User: A loop leucine lies amid the site on my target, a cupredoxin domain-containing protein from Methylosinus. How does my minibinder meet it?

Target: MGVLLASFSRAGDERVIDIGDFAFAPSEIRVETGVRIVFVNHDDTPHNVVERKGAFRSKALDTGESFSIVFDKPGEIIYFCGLHPQMTGKVIVSARSDRRG

Starting binder: VDEELLRAVRENLEFAVETNDFEEFQRVQSTFLEQVRGDPRLRREVAKIFAEYFEKLIKRRYFGIDAQ

Computed backbone of the complex, before any changes:
């Protein structure tokens, strides 16, 4: 319990990105491969989640609805709301560190 | 300005057509109609795109989805 834990998530964990006020919060996060990312819409209007190069696209999410995805490969994921393209965000995916323990 | 919005309309409707998802199509329509509520000219342009893609959705269901 006394270890310094970064604010990053590990494999098997879940990390939430809130959609509100026409923004993704946090707009940039760092996770390991295998972490489940859950987008939750709190705005009164629908939003979706679209990867910039087309790797994935969610359905439009009404208020309170969510979309989840797991990234299996390290890399940088840039995404936006296709219904409001100025809303952007980023996920930085790192390789697992479970071998170290 | 209008080009970016119209492009976004087409891209979201294309997804609904590709997935044969009538509910998604309606949700996209509602969202963009709200965005153009105060601009009658742009609303008419958006409505033309809705009609175009709705025809594609119907054609996919009845005439081409199984042939492709």
């Amino acid at each position: 319990m006394g270890v310094l834990l970064a604010s990053f998530s590990r494999a098997g964990d879940e990390r939430v990105i809130d959609i509100g006020d026409f923004a993704f919060a946090p707009s940039e996060i760092r996770v390991e491969t295998g972490v489940r990312i859950v987008f939750v819409n709190h705005d009164d209007t629908p939003h979706n989640v679209v990867e910039r190069k087309g790797a994935f696209r969610s359905k439009a999410l009404d208020t309170g609805e969510s979309f989840s995805i797991v990234f299996d490969k390290p890399g940088e994921i840039i995404y936006f709301c296709g219904l409001h393209p100025q809303m952007t965000g980023k996920v930085i995916v790192s390789a697992r560190s479970d071998r170290r323990g | 300005v209008d080009e970016e919005l119209l492009r976004a309309v087409r891209e979201n409707l294309e997804f609904a057509v590709e997935t044969n998802d009538f509910e998604e199509f309606q949700r996209v329509q509602s969202t963009f109609l709200e965005q153009v509520r105060g601009d009658p000219r742009l609303r008419r342009e958006v409505a033309k795109i809705f009609a175009e893609y709705f025809e594609k959705l119907i054609k996919r269901r009845y005439f081409g989805i199984d042939a492709q």

Advisor: That leucine is the target's Leu83, and binder helices 1 and 2 both touch it. They also reach a target stretch running from Arg57 to Glu65. All structures and binding effects here are computed, and none is measured. Each mutant is made from, and compared with, the incumbent, meaning the best design so far.

User: Is the E14L mutant worth synthesizing for tighter binding?

Advisor: Likely so, since predicted binding improves. Neither Glu14 nor Leu14, in binder helix 1, keeps any lasting contact with the target, so the interface does not explain the gain. Leucine may simply suit the helix better. E14L becomes part of the incumbent.

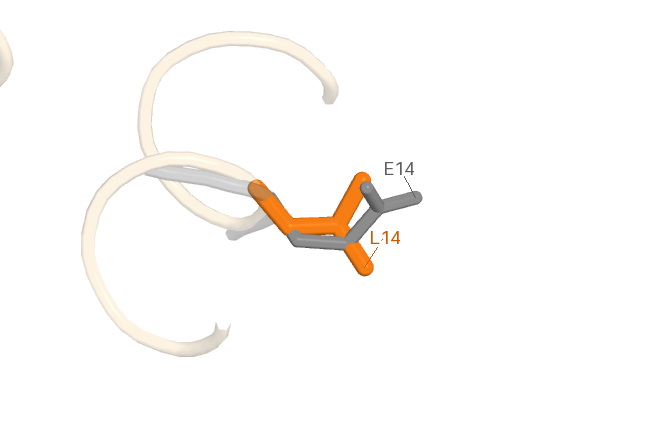
E14L, with no target residue near enough to draw; close-ups show the old side chain gray, the new one orange and target residues blue. Dashes in these pictures mark polar contacts in a single prediction; the discussion ignores those that don't recur across predictions.

User: Should F32S go into the affinity-maturation round?

Advisor: No, it is predicted to undermine binding badly. Phe32, in binder helix 2, rests against the target's Leu83, whereas the mutant has no reliable placement. A small, polar serine probably cannot replace that hydrophobic surface.

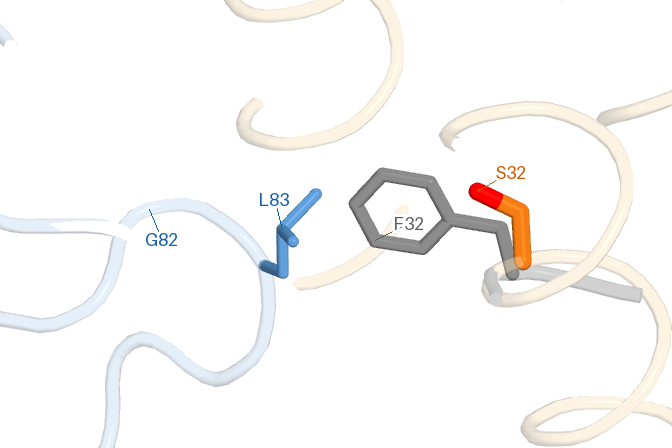
F32S overlaid on the incumbent's pose, beside target Gly82 and Leu83.

User: Does R27N make the association less stable?

Advisor: Yes, far less stable in the prediction. From helix 2, Arg27 lies against the target's Pro46 and Ala60, hydrogen-bonds to the Ala60 backbone and forms a salt bridge with Asp62. With asparagine the docking is uncertain, plausibly because both reach and positive charge are gone.

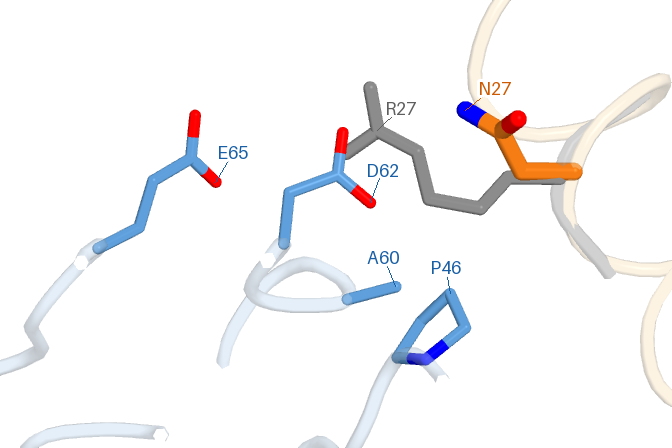
R27N overlaid on the incumbent's pose, with target Pro46, Ala60, Asp62 and Glu65.

User: Is F15E a weaker or stronger partner?

Advisor: Much weaker, as modelled, with no dependable binding arrangement. Phe15, in helix 1, leans on the target's Arg57 and Lys59. Their positive charges might seem to invite glutamate, but these side chains also have long carbon stems, which a broad ring presumably covers better.

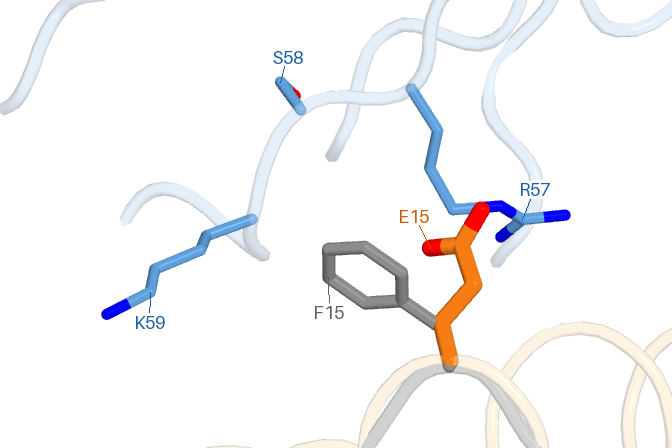
F15E overlaid on the incumbent's pose, near target Arg57, Ser58 and Lys59.

User: Will Q35I let the binder engage more strongly?

Advisor: No, it is expected to engage far less strongly. Gln35, in helix 2, hydrogen-bonds to the backbone of the target's Leu83 and touches His84. Isoleucine's side chain cannot make that bond, which may be why the mutant finds no convincing fit.

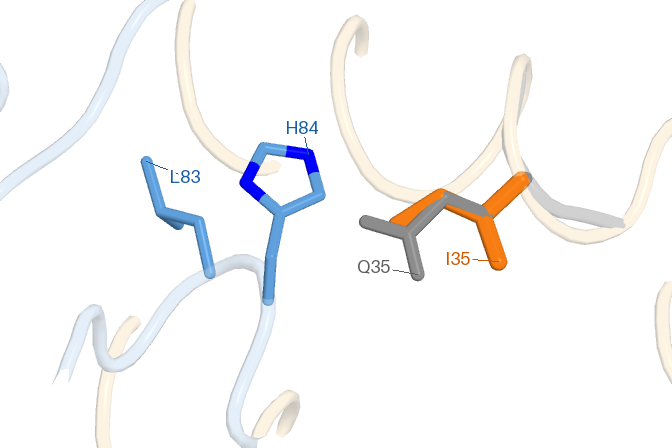
Q35I overlaid on the incumbent's pose, beside target Leu83 and His84.

User: Is N12P expected to increase affinity?

Advisor: No, a large decrease is expected. From helix 1, Asn12 hydrogen-bonds to the target's Asn48, Arg57 and Gly82 backbone, while nestling against Gly82 and Leu83. The mutant's position is unresolved. Proline lacks the amide side chain and probably distorts the helix too.

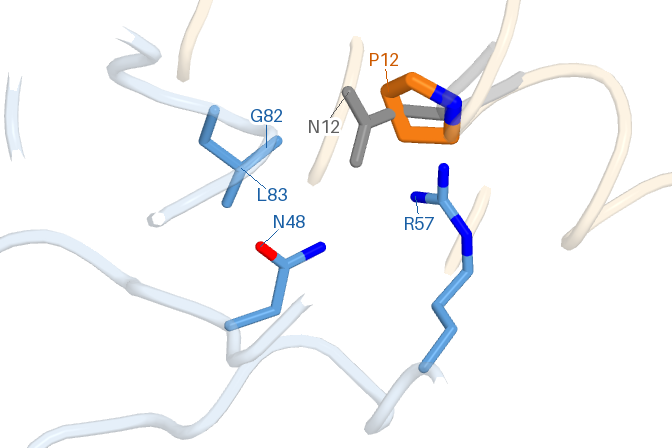
N12P overlaid on the incumbent's pose, among target Asn48, Arg57, Gly82 and Leu83.

User: Would R27W be worth making?

Advisor: No, predicted binding is far worse, and no trustworthy complex emerges. Tryptophan offers ample surface for the target's Pro46 and Ala60, but cannot form arginine's salt bridge to Asp62. Together with R27N, this suggests the position needs a long, positively charged side chain.

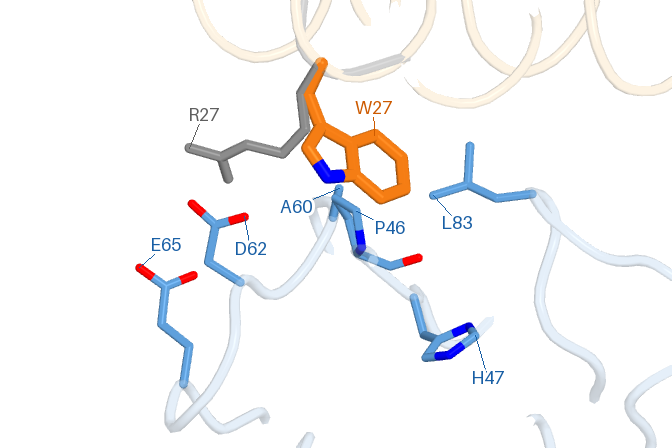
R27W overlaid on the incumbent's pose, with target Pro46, His47, Ala60, Asp62, Glu65 and Leu83.

User: Does F32I belong in the maturation round?

Advisor: No, it is predicted to hurt binding severely, leaving the docking in doubt. Isoleucine is hydrophobic but shorter, and branches near the backbone, so it may not meet the target's Leu83 as the flat ring does. Greasiness alone seems insufficient.

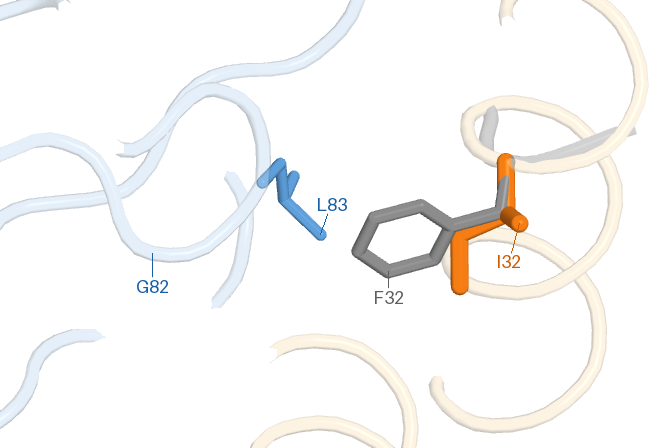
F32I overlaid on the incumbent's pose, next to target Gly82 and Leu83.

User: Does Q35K destabilize the association?

Advisor: Yes, greatly, by prediction, and the mutant has no settled orientation. Lysine can donate hydrogen bonds, but its longer, charged side chain probably cannot reproduce glutamine's fit against the target's Leu83 backbone and His84.

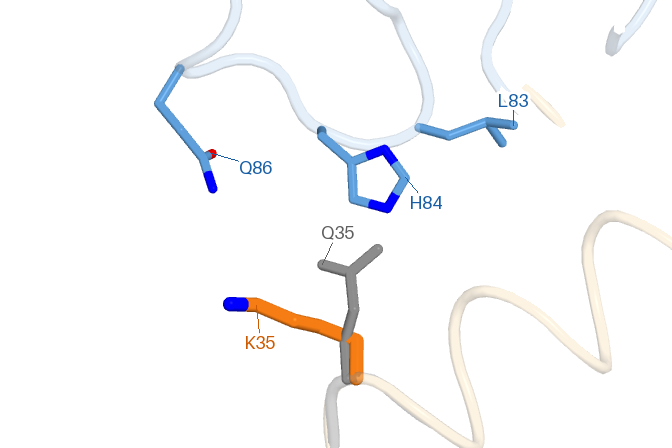
Q35K overlaid on the incumbent's pose, near target Leu83, His84 and Gln86.

User: Is E24R a weaker or stronger partner?

Advisor: It is predicted to be much weaker. Glu24, in helix 2, contacts the target's Lys59 and Ala60 and hydrogen-bonds to the Ala60 backbone. With arginine the binder cannot be placed reliably. The edit likely removes a hydrogen-bond acceptor while bringing positive charge toward Lys59.

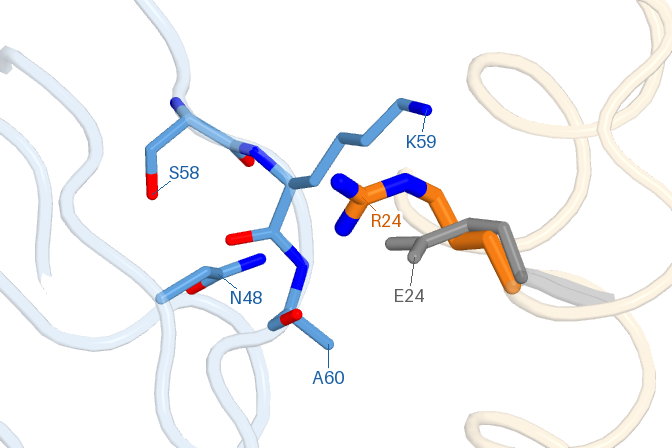
E24R overlaid on the incumbent's pose, with target Asn48, Ser58, Lys59 and Ala60.

User: Will E24H engage the target more strongly?

Advisor: No, far less strongly in the model, with an uncertain binding mode. Histidine is mostly neutral, so charge reversal is evidently not the only hazard here. Its ring may be a poor substitute for a carboxylate at the target's Ala60 backbone.

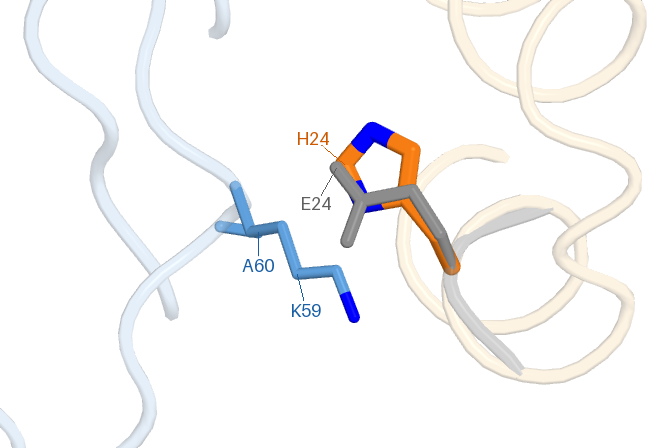
E24H overlaid on the incumbent's pose, beside target Lys59 and Ala60.

User: Should I expect higher affinity from E11P?

Advisor: No, a steep drop is expected. Glu11 only grazes the target's Arg57, so lost contact hardly explains why the mutant lacks a clear fit. More likely, proline, having no backbone amide hydrogen, disrupts helix 1 right beside the binder's Asn12.

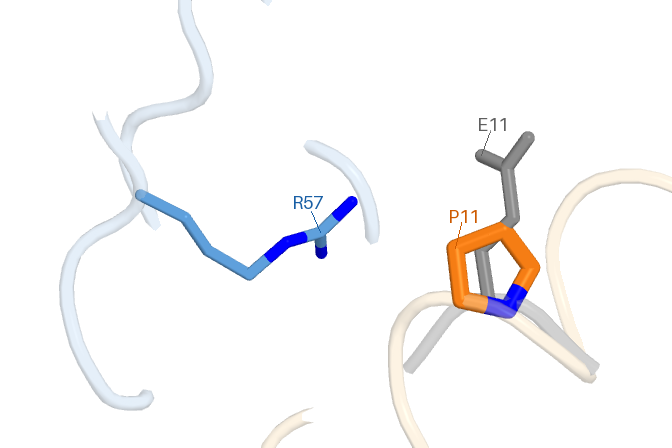
E11P, shown with target Arg57.

User: Is Q35E worth synthesizing?

Advisor: No, it is predicted to bind worse, though the drop is smaller than with isoleucine or lysine. Its placement is still unreliable. Glutamate keeps glutamine's shape but loses the amide's donor group, which the target's Leu83 backbone presumably needs.

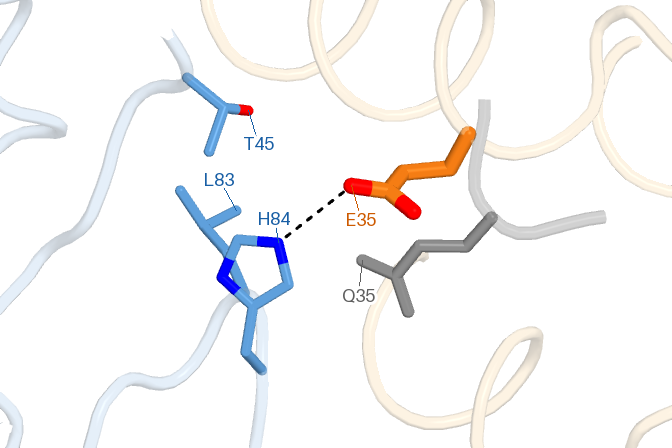
Q35E, shown with target Thr45, Leu83 and His84.

User: Should F32Y go into the round?

Advisor: No, predicted binding suffers heavily, and no credible docking results. Tyrosine keeps the ring that meets the target's Leu83, so its added hydroxyl may crowd the site or be buried without a partner. With serine and isoleucine, that points to a narrow preference for phenylalanine.

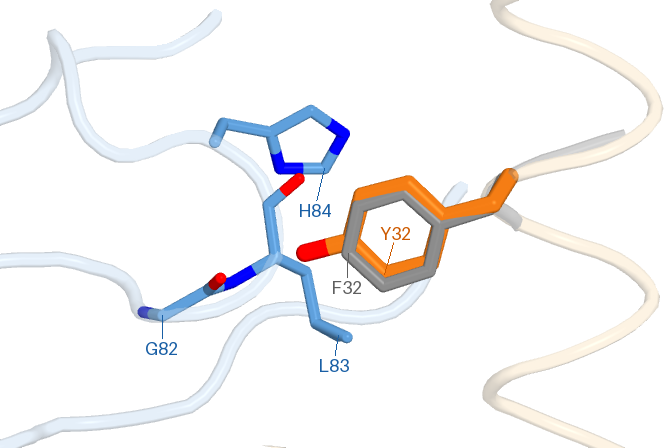
F32Y overlaid on the incumbent's pose, near target Gly82, Leu83 and His84.

User: Does E24D make the association less stable?

Advisor: No, the predicted association becomes far more stable. Asp24 keeps the contact with the target's Lys59 and the hydrogen bond to the Ala60 backbone, though it no longer packs against Ala60. The binder's Phe15 also gains contact with the target's Ser58. Unlike arginine or histidine, aspartate preserves the carboxylate, and its shorter reach may let the binder sit more snugly. The incumbent is now E14L/E24D.

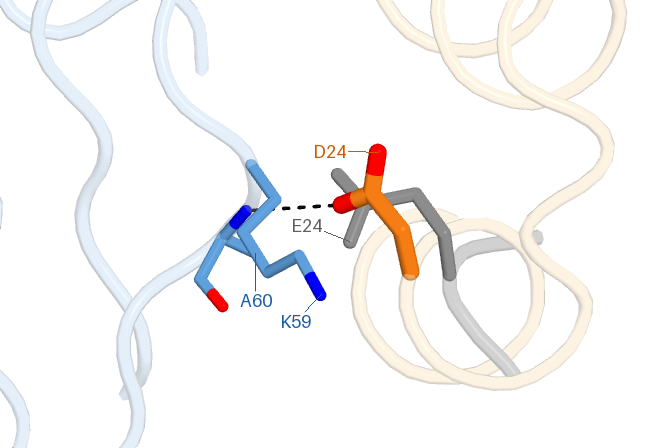
E24D, shown with target Lys59 and Ala60.

User: Is T31V a weaker or stronger partner?

Advisor: Stronger, according to the prediction. Thr31, in helix 2, touches the target's Leu83, and Val31 touches both Leu83 and Pro46. Trading a hydroxyl for a methyl keeps the shape and probably suits these nonpolar neighbors better. T31V is carried forward.

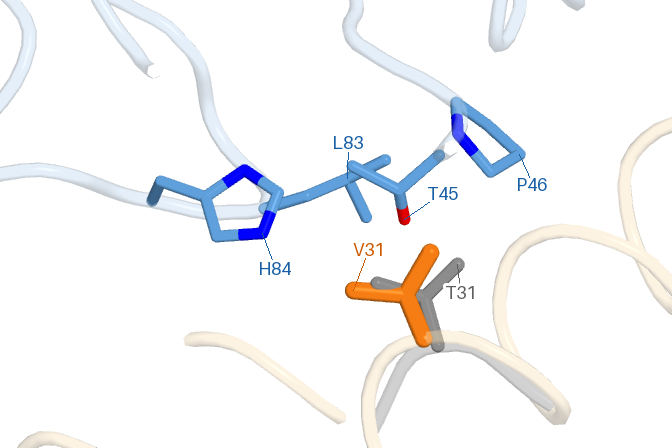
T31V, shown with target Thr45, Pro46, Leu83 and His84.

User: Will N12Y let the binder engage more strongly?

Advisor: No, modelled engagement is far weaker, with no well-defined complex. Tyrosine is probably too bulky for the spot where asparagine links the target's Asn48, Arg57 and Gly82. Since it should disturb the helix much less than proline, the small amide itself seems to matter.

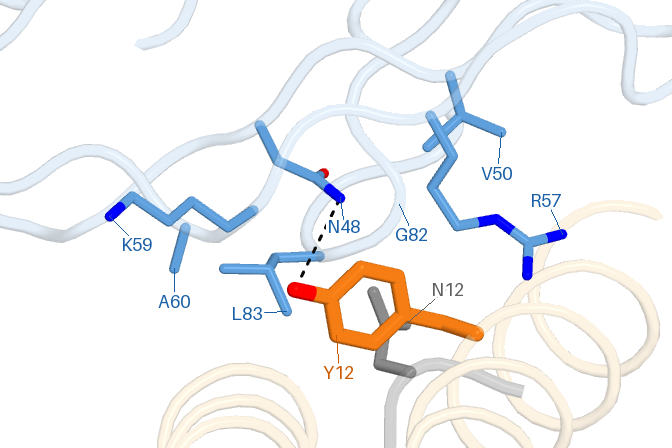
N12Y overlaid on the incumbent's pose, among target Asn48, Val50, Arg57, Lys59, Ala60, Gly82 and Leu83.

User: Which design comes out best overall?

Advisor: E14L/E24D/T31V, which has a confidently modelled interface and is predicted to bind far better than the starting design.

Final binder: VDEELLRAVRENLLFAVETNDFEDFQRVQSVFLEQVRGDPRLRREVAKIFAEYFEKLIKRRYFGIDAQ

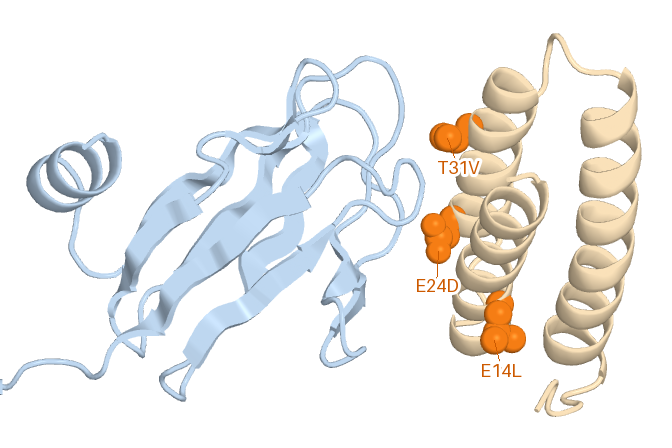
The whole final complex, with the target pale blue, the binder pale orange and side chains that differ from the start as orange spheres.

User: What does this target want from a binder?

Advisor: The predictions favor nonpolar cover for the target's Leu83, supplied by the binder's Val28, Val31 and Phe32, with Val31 also reaching Pro46. Val28 is untested, while position 32 accepts none of the alternatives tried. A second ring, Phe15, covers the target's Arg57 and Ser58 in the final design.

Around that packing, they favor precisely sized polar side chains. The binder's Asn12 bonds to the target's Asn48, Arg57 and Gly82, and its Gln35 to the Leu83 backbone. A short acid at binder position 24 and arginine at 27 both bond to the target's Ala60 backbone. Arg27 also faces the target's acidic Asp62 and Glu65, pairing with Glu65 in the final model despite the nearby positive charge of Lys59. Leucine at binder position 14 is favored without touching the target.

The predictions argue against proline at binder positions 11 and 12, bulk at 12, an acid at 15, arginine or histidine at 24, losing the charge at 27 and replacing the amide at 35. Both interface gains come from subtle edits, yet F32Y and Q35E suggest that resemblance is not enough unless the side chain still matches its partner on the target.